Nanobody design against a TrmB domain from Natrialbaceae

The site on this target, a TrmB N-terminal domain-containing transcription regulator from Natrialbaceae, mixes several kinds of chemistry. Its helices carry both nonpolar and charged side chains, and beside them lies a short strand. A binder has to cover the greasy surface without stranding polar groups that water would otherwise satisfy.

Target sequence: MASQSPQGIDVSIPAGLDSAQAKLVYLYVAASGTATPERLCDDLSVKKGTVLSITSTLRDRGHLERTDSGFRLA

Starting nanobody (VHH): QVQLVESGGGLVQAEGSLRLSCLVSGDASIVVFMGWYRQAPGKQREFVARIFTGGTTHYADSVRGRFTISKDNSKKTLYLQMGSLQPEDTAVYYCRLISRRFYWGQGTQVTVSS

All structures and outcomes here are computed, and none comes from an assay. Numbering is sequential along each chain, not by an antibody scheme. Each variant adds one binder mutation to the best design so far and is compared with it.

With F33A, in CDR1, predicted binding comes out weaker than for the starting design. An aromatic ring shrinks to a methyl group, but neither design has a reliable pose, so contacts cannot explain the loss.

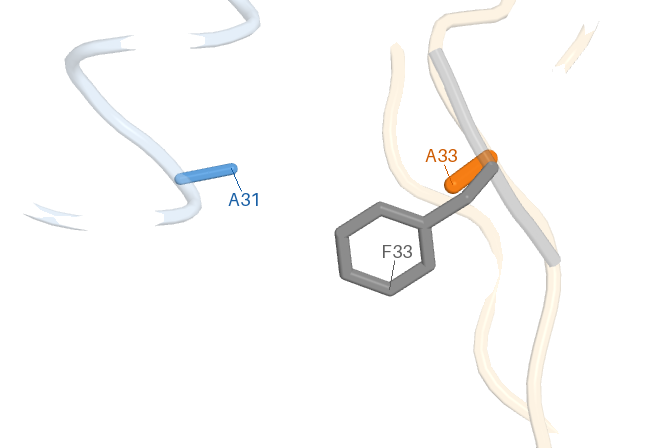
F33A near target A31, with the old side chain gray, the new one orange and target residues blue. Dashes in these pictures mark polar contacts in a single prediction; the discussion ignores those that don't recur across predictions.

The short version for T53I, in CDR2: much better predicted binding. A well-defined pose appears, with I53 against the target's helical L44. Isoleucine replaces threonine's hydroxyl with hydrocarbon, which plausibly suits a leucine neighbor. T53I is carried forward.

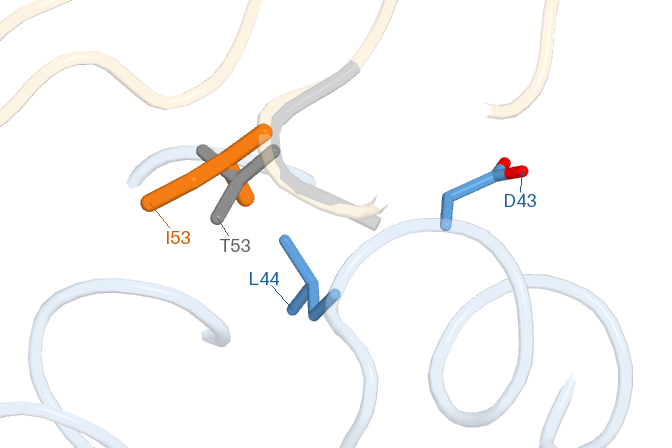
T53I with target D43 and L44.

For the F102L variant, in CDR3, modelled binding deteriorates sharply. F102 forms a backbone-to-backbone hydrogen bond with target I9 and rests against V11, A30 and A31, linking strand and helix. With leucine the pose becomes uncertain, suggesting that nonpolar character alone is not enough.

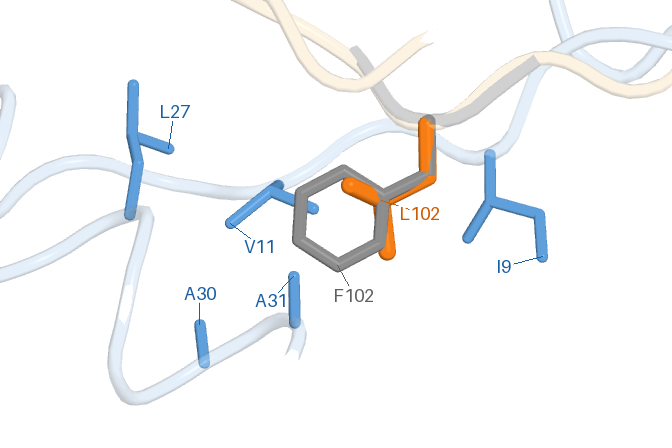
F102L laid onto the earlier design's pose, with target I9, V11, L27, A30 and A31.

As for F52M, in CDR2, the binder is predicted to bind far worse. F52 lies against target Y28 and D43, whereas the methionine variant has no dependable placement. A flexible chain may be a poor substitute for a rigid ring beside the tyrosine.

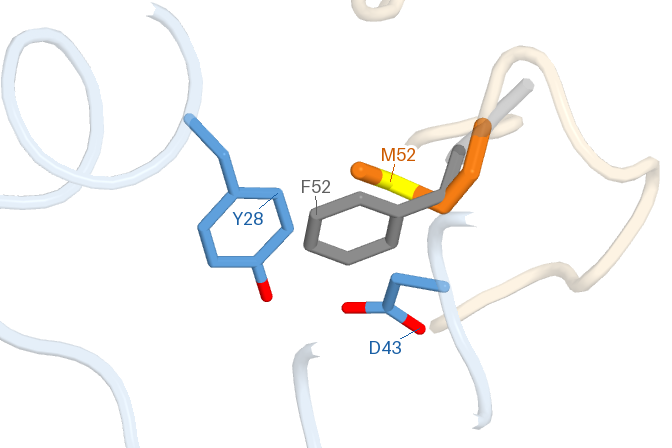
F52M with target Y28 and D43.

Here I30N, in CDR1, greatly lowers predicted binding. The binder's I30 contacts target L24, and asparagine leaves the complex without a clear pose. A polar amide probably pairs badly with that leucine.

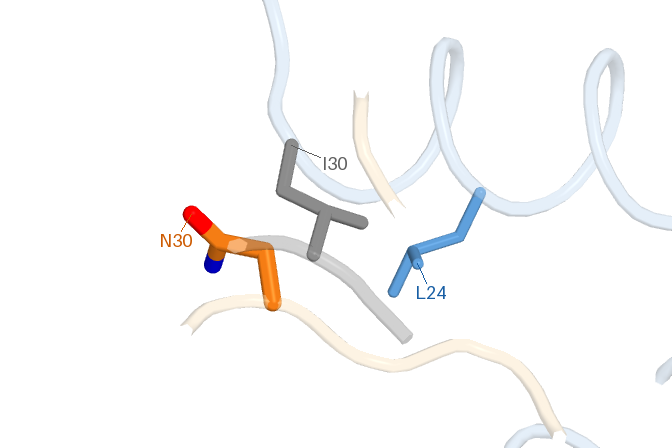
I30N with target L24.

With G54L, in CDR2, computed binding comes out far weaker. The backbone of G54 hydrogen-bonds to that of target D43, and no reliable pose survives the mutation. So close an approach may leave little room for a side chain.

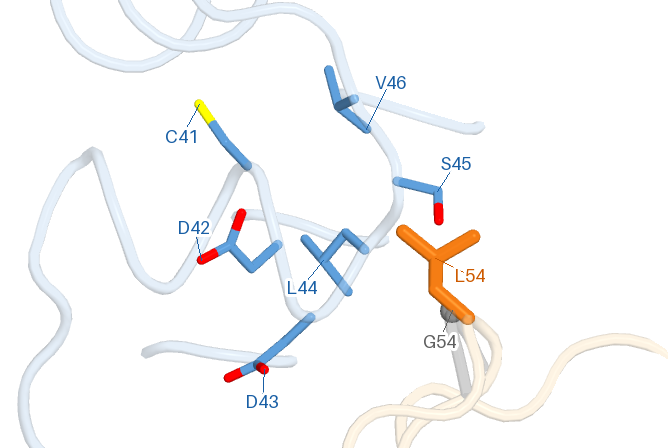
G54L laid onto the earlier design's pose, with target residues C41 through V46.

The short version for F52T: much worse predicted binding. The ring that meets target Y28 and D43 gives way to a small polar group, and the pose is again uncertain. Threonine presumably cannot cover the same surface.

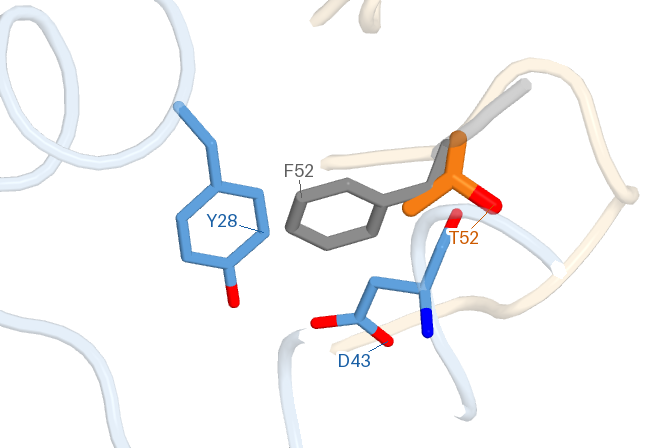
F52T laid onto the earlier design's pose, with target Y28 and D43.

For the R100T variant, in CDR3, predicted binding improves. Arginine only leans on target I13. Threonine keeps that contact and adds a backbone-to-backbone hydrogen bond with V11, while binder R101 gains contact with target G8. Threonine favors extended backbones and may help CDR3 lie along the target chain. R100T joins T53I in the best design so far.

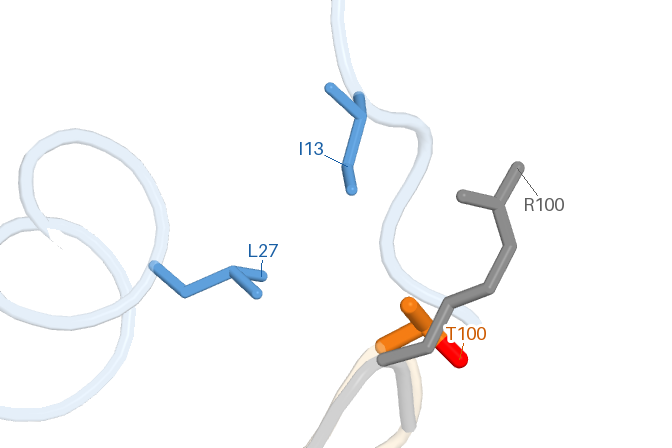
R100T with target I13 and L27.

As for F102D, the binder ends up binding worse in the prediction. The hydrogen bond to target I9 and the packing against V11, A30 and A31 disappear, and the aspartate sits near target D10, where the like charges probably repel. The pose shifts, with binder R101 losing target I9 and binder Y103 losing Q7 and G8.

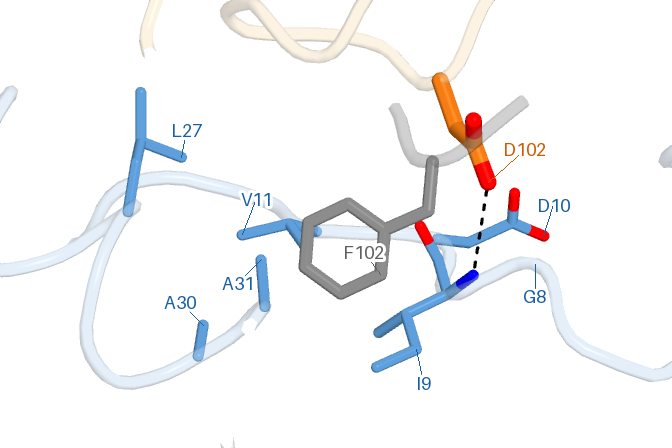
F102D with target G8, I9, D10, V11, L27, A30 and A31.

Here F52G lowers expected binding steeply. No side chain remains to meet target Y28 and D43, and no trustworthy pose emerges. Together with methionine and threonine, this points to a need for the ring itself.

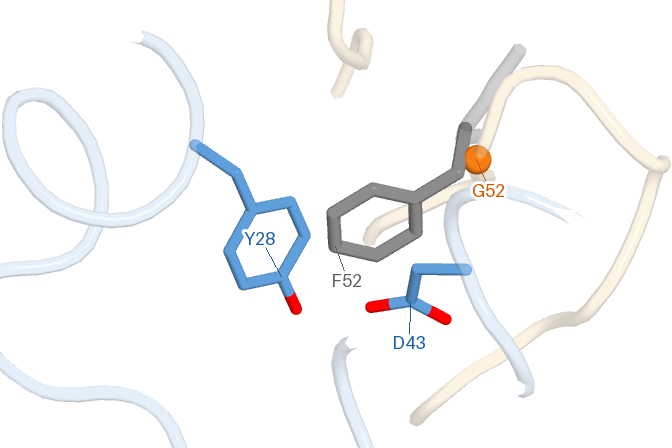
F52G with target Y28 and D43.

With R101K, in CDR3, predicted binding comes out far weaker. R101 hydrogen-bonds to the backbone of target G8 and lies along G8, I9 and D10. Lysine keeps the charge, yet the pose becomes unreliable, so arginine's flat guanidinium group and its several hydrogen-bond donors may be what matters.

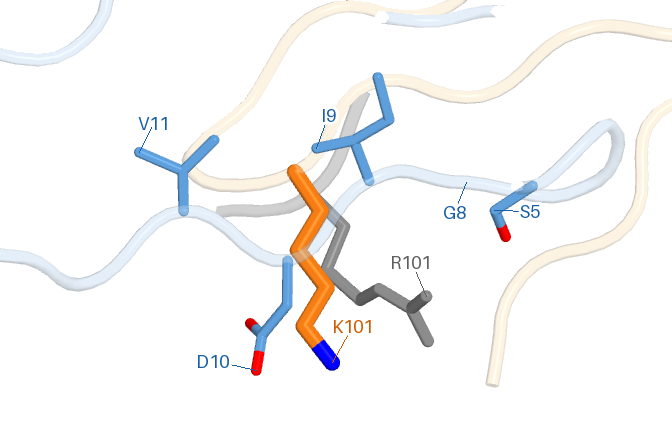
R101K laid onto the earlier design's pose, with target S5, G8, I9, D10 and V11.

The short version for G54S: worse predicted binding. In place of glycine's backbone-to-backbone bond with target D43, serine hydrogen-bonds to the backbone of D42 and D43 and touches D43. However, binder T56 loses its contact with D42 and its hydrogen bond to D43, and binder R101 loses its packing on target G8. Even a small side chain seems to unsettle the surrounding fit.

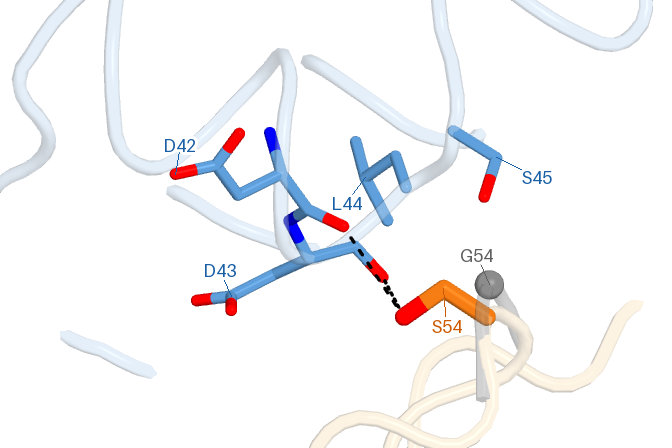
G54S with target D42, D43, L44 and S45.

For the T100W variant, computed binding deteriorates. Tryptophan keeps target I13 and reaches K23 and L27, but gives up the backbone bond to V11. Binder V32 gains target L24, while binder I30 loses K23 and binder R101 loses its packing on G8. The added surface apparently does not repay these losses.

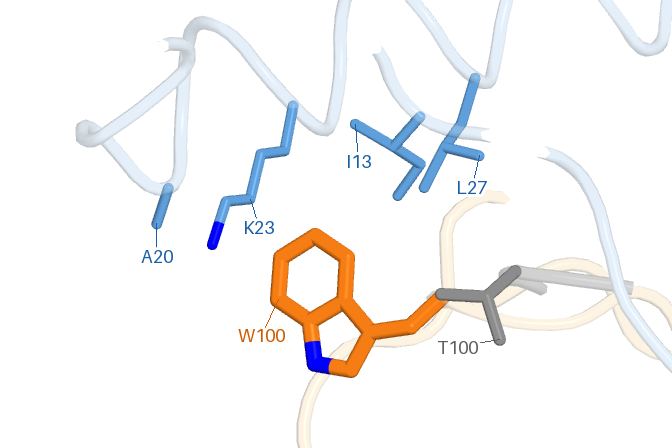
T100W with target I13, A20, K23 and L27.

As for F102M, the binder is expected to bind worse. Methionine retains the backbone bond to target I9 and touches the same V11, A30 and A31, so the contacts do not explain the drop. A flat, rigid ring may simply fill this space better than either methionine or leucine.

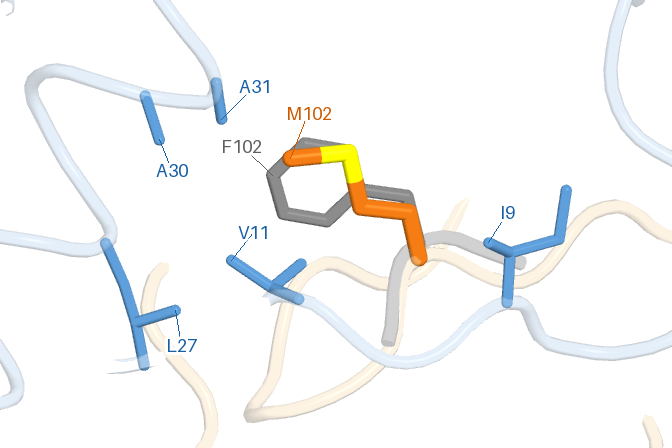
F102M with target I9, V11, L27, A30 and A31.

Here S99Y, in CDR3, lowers predicted binding severely. Serine only grazes target L27, and the tyrosine variant has no settled pose. That slight contact explains little, though a bulky ring might disturb the shape of the loop.

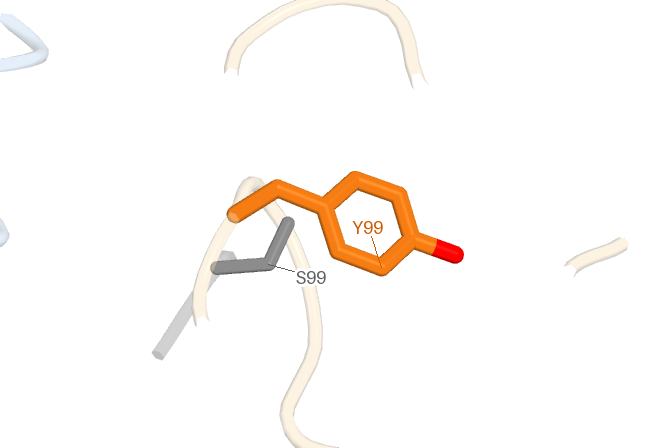
S99Y, with no target residue close enough to be drawn.

With T100Y, predicted binding comes out about equal to that of the best design so far. Like tryptophan, tyrosine trades the backbone bond to target V11 for packing on K23 and L27 while keeping I13. Binder Y103 loses target Q7 and G8. Gains and losses seem to cancel, so the V11 bond looks replaceable. T100 stays.

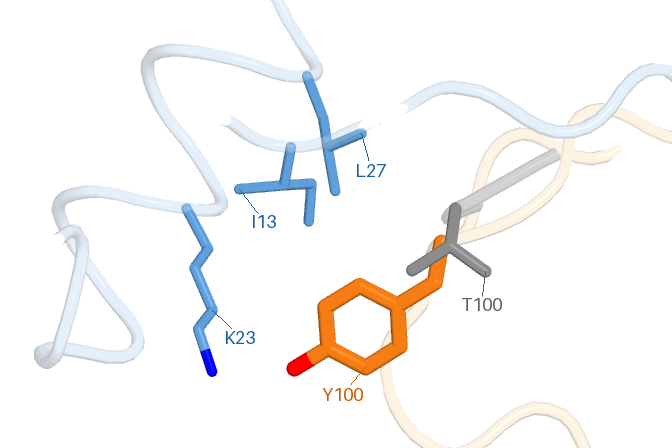
T100Y with target I13, K23 and L27.

The short version for H58D, in CDR2: much better predicted binding. Histidine touches target R39 and hydrogen-bonds to D43. Aspartate gives up that bond and forms a salt bridge with R39, and the complementary charge probably more than covers the loss. H58D is carried forward.

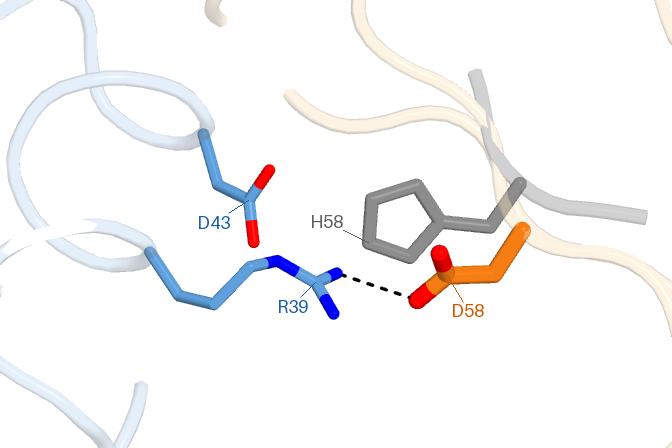
H58D with target R39 and D43.

The best design overall is T53I/R100T/H58D, which has a confidently modelled interface and is predicted to bind far better than the starting nanobody.

Final sequence: QVQLVESGGGLVQAEGSLRLSCLVSGDASIVVFMGWYRQAPGKQREFVARIFIGGTTDYADSVRGRFTISKDNSKKTLYLQMGSLQPEDTAVYYCRLISTRFYWGQGTQVTVSS

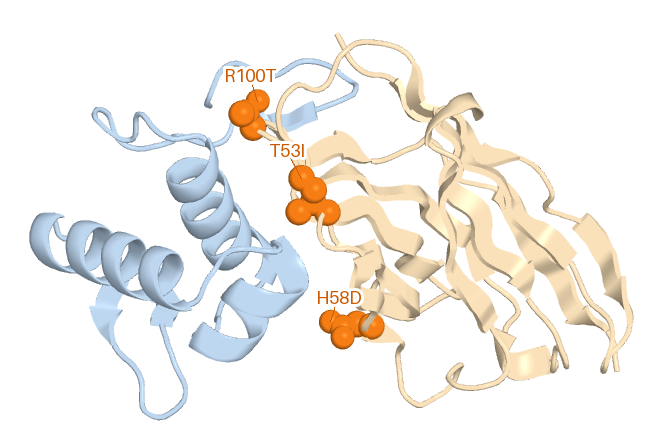
The final complex, with the target pale blue, the binder pale orange and the side chains that differ from the start as orange spheres.

The predictions favor a CDR2 that combines nonpolar packing with a matched charge. That means phenylalanine at 52 against target Y28 and D43, isoleucine at 53 against L44, glycine at 54 for the close backbone approach to D43, and aspartate at 58 facing R39. Binder R50 also lies near target R39, a like-charge pairing that remains untested. In CDR1, the nonpolar I30 is preferred beside target K23 and L24.

In CDR3, the predictions favor backbone pairing with target I9 and V11, supported by arginine at 101, which forms a salt bridge with D10 in the final model, and phenylalanine at 102 against V11, A30 and A31. Position 100 does about equally well with threonine or tyrosine, and less well with arginine or tryptophan. They disfavor replacing the rings at 33, 52 or 102, adding a side chain at 54 or bulk at 99, putting an amide at 30, substituting lysine at 101, and bringing an acid close to target D10.